Tuning a minibinder against a CarD-like protein

The target was a CarD-like/TRCF RNAP-interacting domain-containing protein from Spirochaetota, with this sequence, possibly a single domain: MIGMVLNSETIFNTGDTVVYPKHGVGIIQNIVENEFRDEKFLSYAIKIKASAIEVFVPLKGAENLGLRRLKENHDLDKSLSILSKKEEVEELLDAKSWKERKKILDDLFKSGNPEDLAKIVKYLYFKNKQKDLPNSERKIYDASLKFLLLELSEVKGISEEEADHLVAQLLIQ

The starting design was a 69-residue minibinder: SEKKELIDKIIDIKKEHDPDFFYDYIRMLKKLDIDDLREFLEAAKKPDDFLDALELAEKFQKRLKKREQ

Folding the sequences together gives this model.
Amino acid sequence: MIGMVLNSETIFNTGDTVVYPKHGVGIIQNIVENEFRDEKFLSYAIKIKASAIEVFVPLKGAENLGLRRLKENHDLDKSLSILSKKEEVEELLDAKSWKERKKILDDLFKSGNPEDLAKIVKYLYFKNKQKDLPNSERKIYDASLKFLLLELSEVKGISEEEADHLVAQLLIQ
Amino acid sequence: SEKKELIDKIIDIKKEHDPDFFYDYIRMLKKLDIDDLREFLEAAKKPDDFLDALELAEKFQKRLKKREQ
């Protein structure tokens, strides 16, 4: 059965590069059967690039979990343009407390969209210039930047170092 | 079994902040021994940042890889 999974019900195939929110860029390794609480289900086995771990996304509902293909180049360019805009990140202007700010950052991160990751990177980059980031903000900054660089690298066919340079140049404009 | 109960507890705690947790890590959790699962559970009871949960899972996955070598 697994060798015959490439039918009309599968959206992704082995070898496809995908993005899984909260984990970033990954590569579909296989389709495997998992079991939990006596229920069996097929899953994509995905090797995550950022963490080198393997995760499993069920075939049924993969899109609801946010599993997606790489963004098109023009969409990624639009997302990156946020880094060079003069305007502050609107979602974070009205945060009244540290707790509210953390919630907004978490929600942006969990979407997995490059636009939202760029907002995190921009906001925290300039905040860090004024004052050292608390550990929780440092972690989400580092993760957001890594995920953005990895997708940028894949879409544009450039190294992570070249992607890092591109992002840095956009931030200083 | 005791392993099943420990895994269920870990998943129930983590689902509040990461609905995908069960799917992401089920195979790793099944490979952990009871002592590792108890350690995971105690760590899982702490603050619930998604990135802390990811870091925790990476720690144990690396531990498993080291034991397999």

The site spanned a strand-rich surface of the target, including Tyr20, Phe36 and Phe56, and a helical patch around Phe109 and Lys139. The binder's first two helices met the strands and adjoining loops, while its fourth reached both regions. All structures and binding effects described here, however plausible, were computed rather than measured. Each design was built on and compared with the best so far, called the working design.

1. Relative to the working design, Ile26→Leu did not alter the predicted association with the target. Both side chains rested against the target's Phe36 from the binder's second helix, although binder Asp24 lost its packing with target His23. The aromatic ring seemed to accept either isomer, and Ile26 stayed.

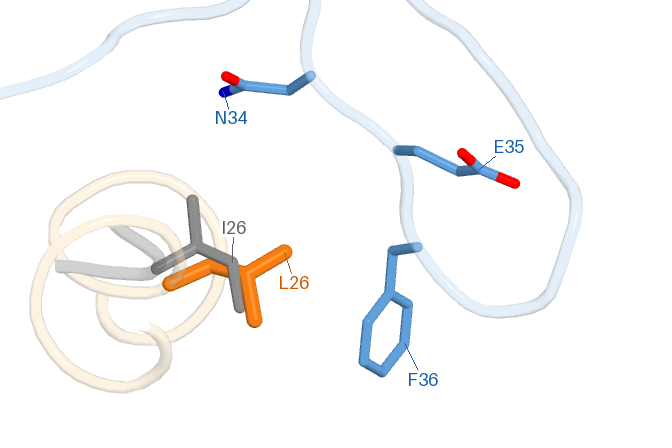
Ile26→Leu beside target Asn34, Glu35 and Phe36, with the old side chain gray, the new one orange and target residues blue. Dashes in these pictures mark polar contacts in a single prediction; only those that persist from model to model count as bonds in the text.

2. Our calculations indicated that Tyr23→Trp was neutral toward complex formation. The larger ring, also on the second helix, met the same target residues, Phe41 and Pro58. Elsewhere, binder Asp20 reached target Leu65, while binder Tyr25 left target Ile53. The extra aromatic surface brought no evident benefit and was not kept.

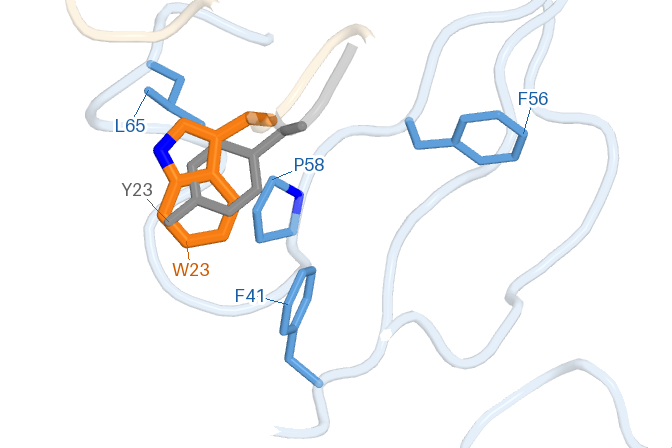
Tyr23→Trp with target Phe41, Phe56, Pro58 and Leu65.

3. Leu51→Ala likely disfavored complex formation. From the fourth helix, leucine had nestled among the target's Phe109, Lys139, Ile140 and Ala143, whereas alanine reached only Lys139. A methyl group was probably too short to fill this largely hydrophobic patch, and added packing by binder Asp49 and Glu55 did not make up the loss. Leu51 remained.

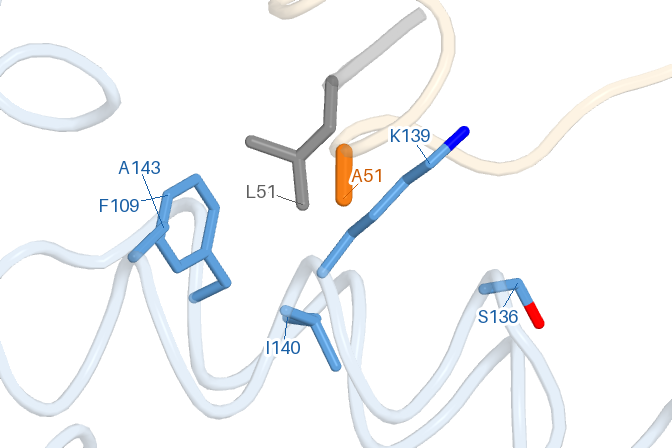
Leu51→Ala with target Phe109, Lys139, Ile140 and Ala143.

4. The Asp20→Met variant may well have bound the target as tightly as the working design. This second-helix position traded a salt bridge with target Lys22 for nonpolar contact with target Pro58 and Leu65, while binder Asp24 and Tyr25 lost some packing. Gains and losses may have canceled, and the replacement was set aside.

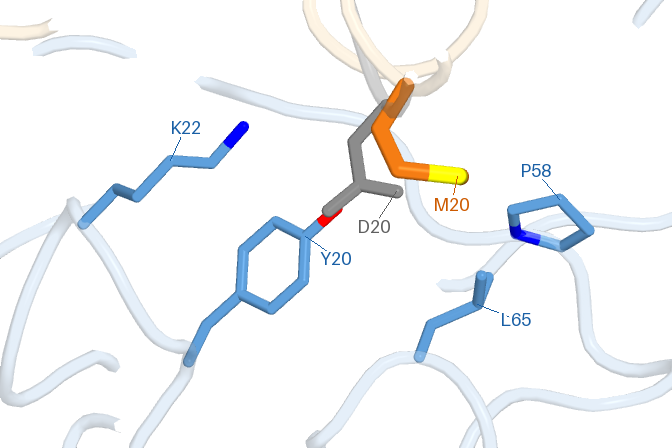
Asp20→Met with target Tyr20, Lys22, Pro58 and Leu65.

5. Together, Asp20→Lys and Glu55→Ser left the predicted association unchanged. The new lysine sat near the like charge of target Lys22, but hydrogen-bonded to target Tyr20 and lay against that ring and target Leu65. The serine, on the fourth helix, gave up glutamate's salt bridge to target Lys139. Neither original bridge appeared indispensable, though compensation was possible. Neither replacement was retained.

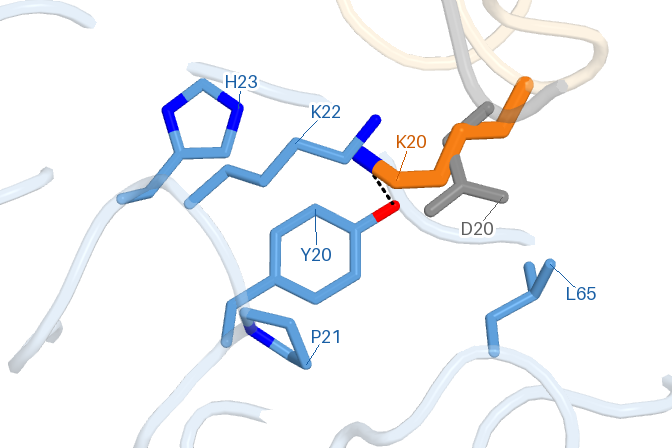
Asp20→Lys with target Tyr20, Lys22, His23 and Leu65.

6. By our calculations, Phe22→Ile neither favored nor disfavored complex formation. Phenylalanine had spanned the target's Phe36 and Phe41 from the second helix, and isoleucine kept only Phe36. A smaller hydrophobic group apparently sufficed here, but it offered no advantage, so Phe22 stayed.

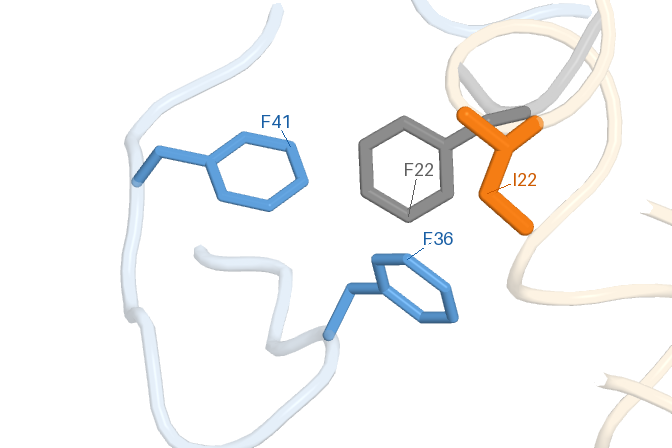
Phe22→Ile with target Phe36 and Phe41.

7. Asp12→Asn with Asp18→Asn likely left complex formation unaffected. On the first helix, position 12 went from a salt bridge to a hydrogen bond with target Arg37. In the following loop, position 18 lost its bridge to target Lys22 and only grazed it. Water competes well for exposed charges, which might explain the indifference. Both aspartates were kept.

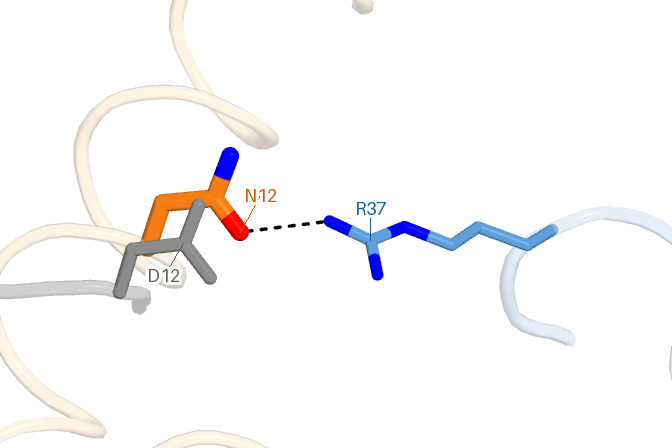
Asp12→Asn with target Arg37.

8. On its own, Tyr23→Gly may well have left binding as tight as before. Removing the ring ended contact with target Phe41 and Pro58, leaving only a brush with target Phe56. The contacts did not explain why so large a deletion was tolerated, but with tryptophan also neutral, this position seemed to contribute little. Tyr23 remained.

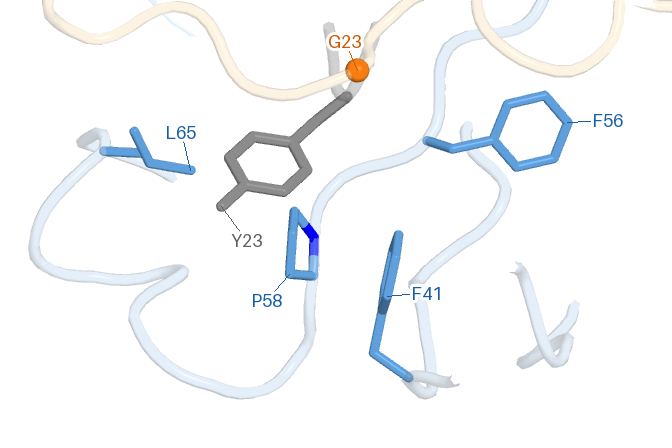
Tyr23→Gly with target Phe41, Phe56, Pro58 and Leu65.

9. Compared with the working design, Tyr25→Ile made no difference to the modelled association. Tyrosine had leaned on target Ile53 from the second helix, while isoleucine found no lasting partner. That contact had also vanished in other neutral designs, suggesting it was dispensable. The replacement was not adopted.

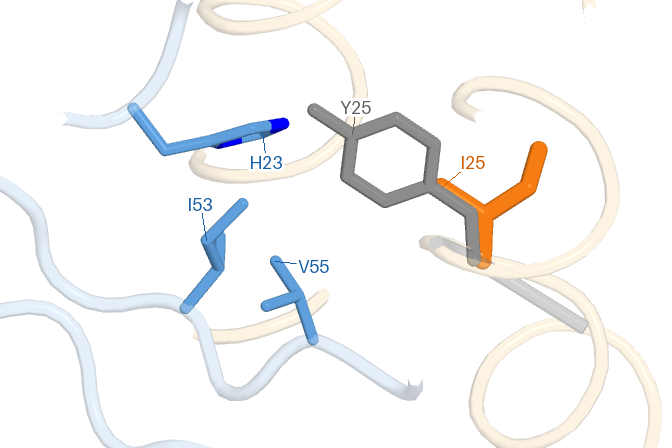
Tyr25→Ile with target His23, Ile53 and Val55.

10. Our calculations indicated that Phe50→Leu with Leu51→Met strongly favored complex formation. Phenylalanine had touched target Lys22 and Phe109, whereas leucine lay against Asp106, Phe109 and Lys110. Methionine kept target Phe109, Lys139 and Ile140 but not Ala143. Binder Leu54 also settled against target Lys22 and Phe109. The more pliable pair may have seated the fourth helix better around Phe109, though neither replacement could be credited alone. This became the working design.

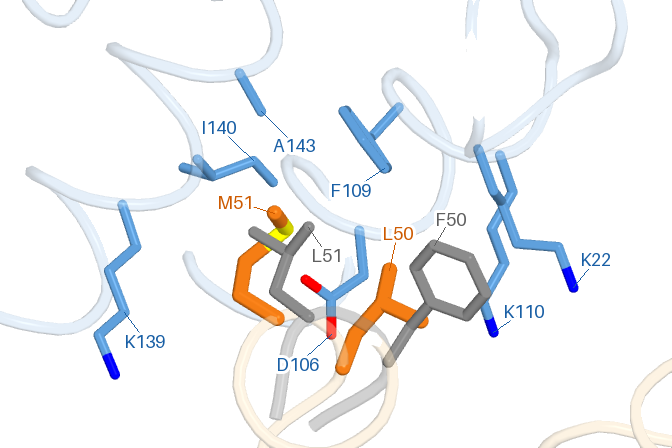
Phe50→Leu and Leu51→Met with target Lys22, Asp106, Phe109, Lys110, Lys139 and Ile140.

11. Asp24→Ile with Asp49→Ser likely disfavored complex formation. On the second helix, isoleucine preserved packing with target Tyr20 and Val55, but lost the hydrogen bonds to Tyr20 and His23 and the backbone pairing with Phe56. Serine, in the loop before the fourth helix, lost the salt bridge to target Lys102. Either loss of polar contact could have been responsible, and both replacements were dropped.

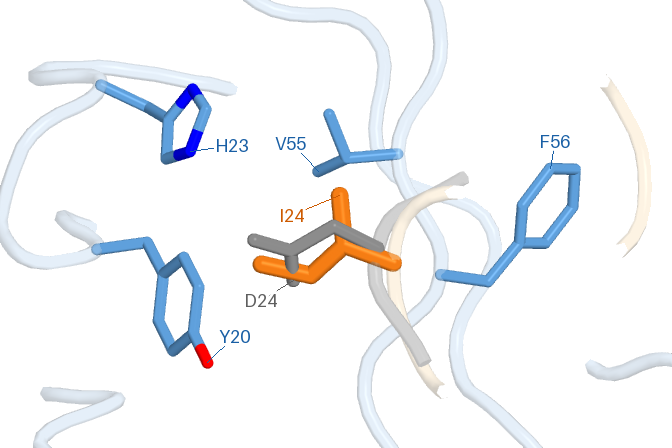
Asp24→Ile with target Tyr20, His23, Val55 and Phe56.

12. The Ile34→Val variant may well have matched the working design in affinity. This position on the binder's third helix had no persistent contact with the target in either form, so trimming one carbon presumably went unnoticed at the interface. Ile34 stayed.

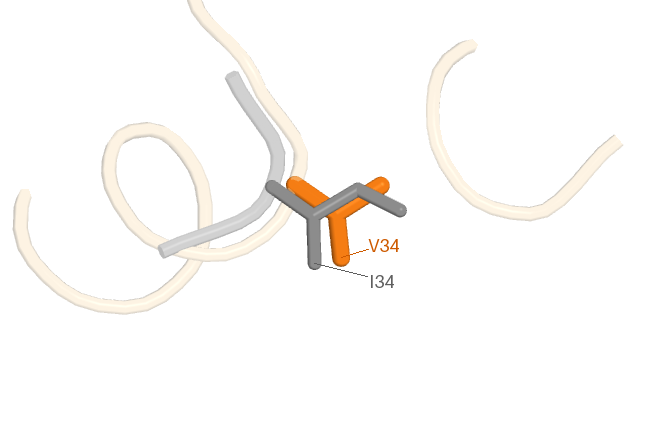
Ile34→Val, with no target residue near enough to be drawn.

13. Relative to the working design, Asp24→Asn strengthened the predicted association. Asparagine retained the hydrogen bond to target Tyr20 and the backbone pairing with target Phe56, and added a side-chain hydrogen bond to the Phe56 backbone. It let go of target His23 and Val55, but binder Tyr25 now bonded to His23. Binder Asp20 lost its bridge to target Lys22. An amide can donate hydrogen bonds as well as accept them, which probably suited this strand better than a carboxylate. Asn24 was carried forward.

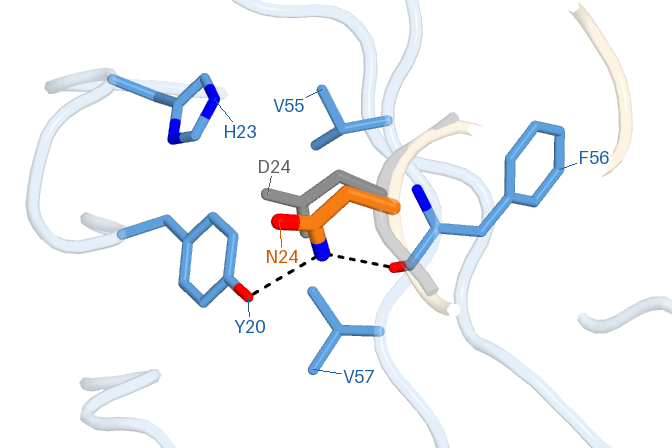
Asp24→Asn with target Tyr20, His23, Val55 and Phe56.

14. In our calculations, Ile26→Lys with Met51→Leu strongly disfavored complex formation. Isoleucine had lain against target Asn34 and Phe36, while lysine merely skimmed Glu35. The first helix also lost its hold, with binder Ile11 leaving target Phe36 and binder Asp8 and Asp12 leaving target Arg37. Leu51 kept methionine's partners. That pattern suggested a charge had disrupted the hydrophobic cluster around Phe36, although the two effects were not separated. The pair was discarded.

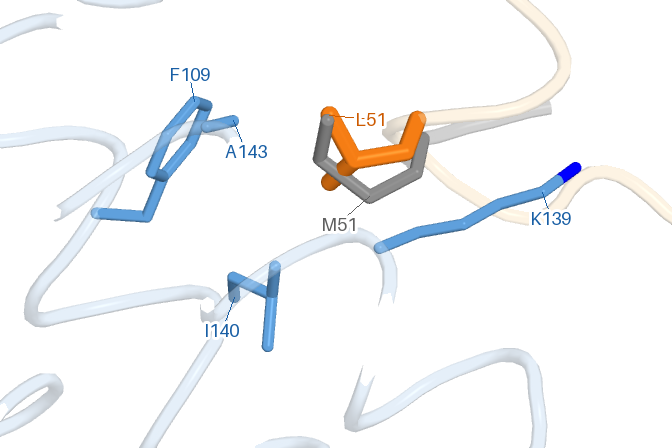
Met51→Leu with target Phe109, Lys139, Ile140 and Ala143.

15. Glu58→Ala with Lys62→Asn likely had no effect on complex formation. Both original fourth-helix residues had rested on target Ile53, with the glutamate also touching target Ser51 and the lysine bonding to its backbone. The shorter side chains hardly reached Ile53. This end of the helix seemed to supply little, and the working design was unchanged.

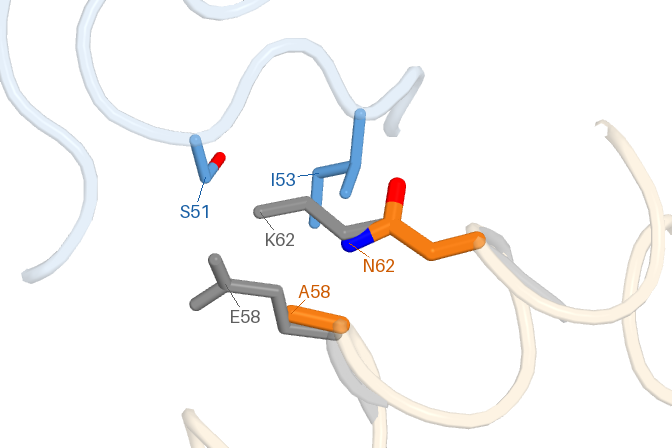
Glu58→Ala and Lys62→Asn with target Ser51 and Ile53.

16. The variant carrying Phe22→Tyr and Asp49→Glu may well have bound as tightly as the working design. Tyrosine kept the contact with target Phe36, and glutamate kept the salt bridge to target Lys102. Each preserved the relevant chemistry, which probably explained the result. Neither was carried forward.

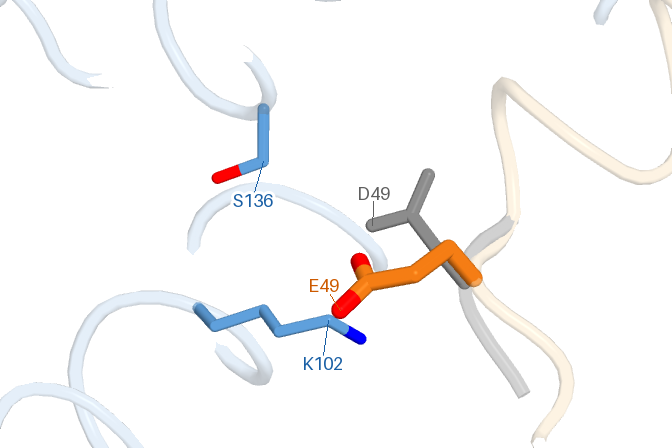
Asp49→Glu with target Lys102 and Ser136.

17. Relative to the working design, Asn24→Phe with Glu58→Tyr greatly weakened the predicted association. Phenylalanine lay against target Tyr20, Val55 and Val57 but forfeited the hydrogen bonds to Tyr20 and the Phe56 backbone. Tyrosine kept glutamate's partners, target Ser51 and Ile53. As with isoleucine at position 24, nonpolar contact seemed a poor substitute for hydrogen bonding, though a cost from the tyrosine could not be excluded. Both were rejected.

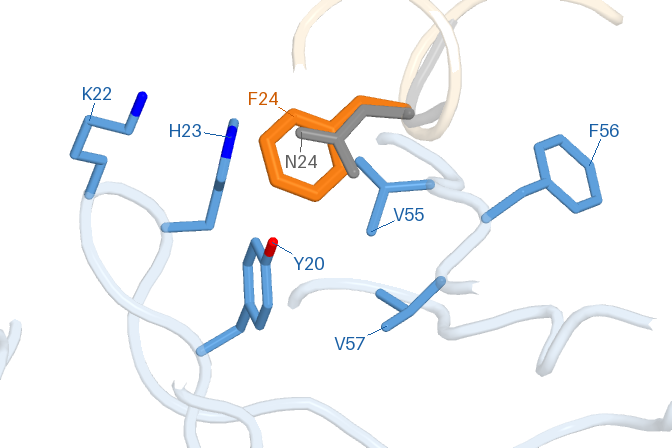
Asn24→Phe with target Tyr20, Val55, Phe56 and Val57.

18. Our calculations indicated that Arg27→Gln with Lys30→Ala was neutral toward complex formation. On the second helix, glutamine preserved arginine's hydrogen bond to target Asn34 and its contact with Phe56, but lost Val32 and the Glu33 backbone. Alanine gave up lysine's bond to the backbone of target Glu35. The lost contacts appeared expendable, and the working design stood.

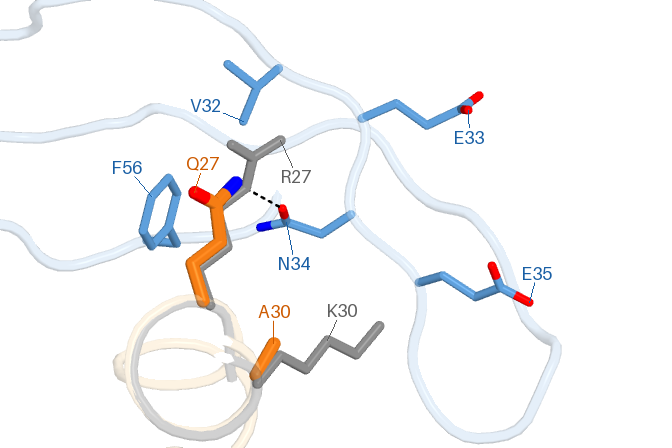
Arg27→Gln and Lys30→Ala with target Val32, Glu33, Asn34, Glu35 and Phe56.

The best design overall was design 13, which combined Asp24→Asn, Phe50→Leu and Leu51→Met. It was predicted to bind far better than the start, with a confidently modelled interface and this sequence: SEKKELIDKIIDIKKEHDPDFFYNYIRMLKKLDIDDLREFLEAAKKPDDLMDALELAEKFQKRLKKREQ

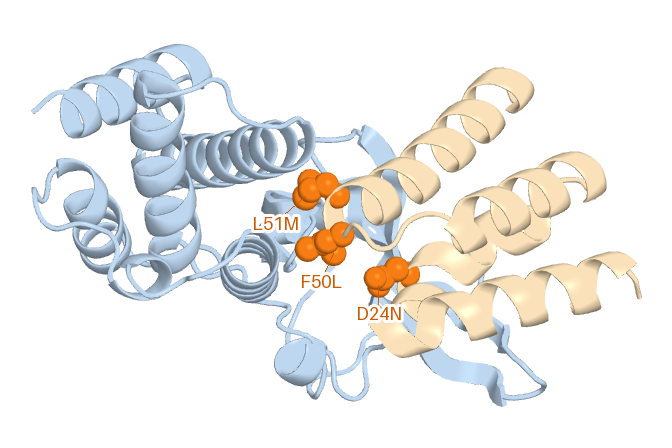
The final complex, with the target pale blue, the binder pale orange and side chains that differ from the start as orange spheres.

The predictions favored a binder anchored in three places. Against the target's Phe109 patch, they preferred leucine and methionine together at binder positions 50 and 51, supported by Leu54, and disfavored shrinking position 51 to alanine. Beside target Tyr20 and the Phe56 backbone, they favored a small hydrogen-bonding side chain at binder position 24, with asparagine ahead of aspartate. Against target Phe36, they were consistent with hydrophobic residues at binder positions 22 and 26, where isoleucine and leucine served equally at the latter.

Nonpolar residues at binder position 24 and lysine at 26 looked best avoided, though each was tried only alongside another replacement. Keeping an acid at binder position 49, facing target Lys102, was the cautious choice. The other salt bridges tested directly, and the side chains at binder positions 23, 25, 27, 30 and 62, allowed more freedom. Above all, the predictions favored well-fitted nonpolar side chains on the target's hydrophobic patches and an amide where its strand offered backbone hydrogen bonds.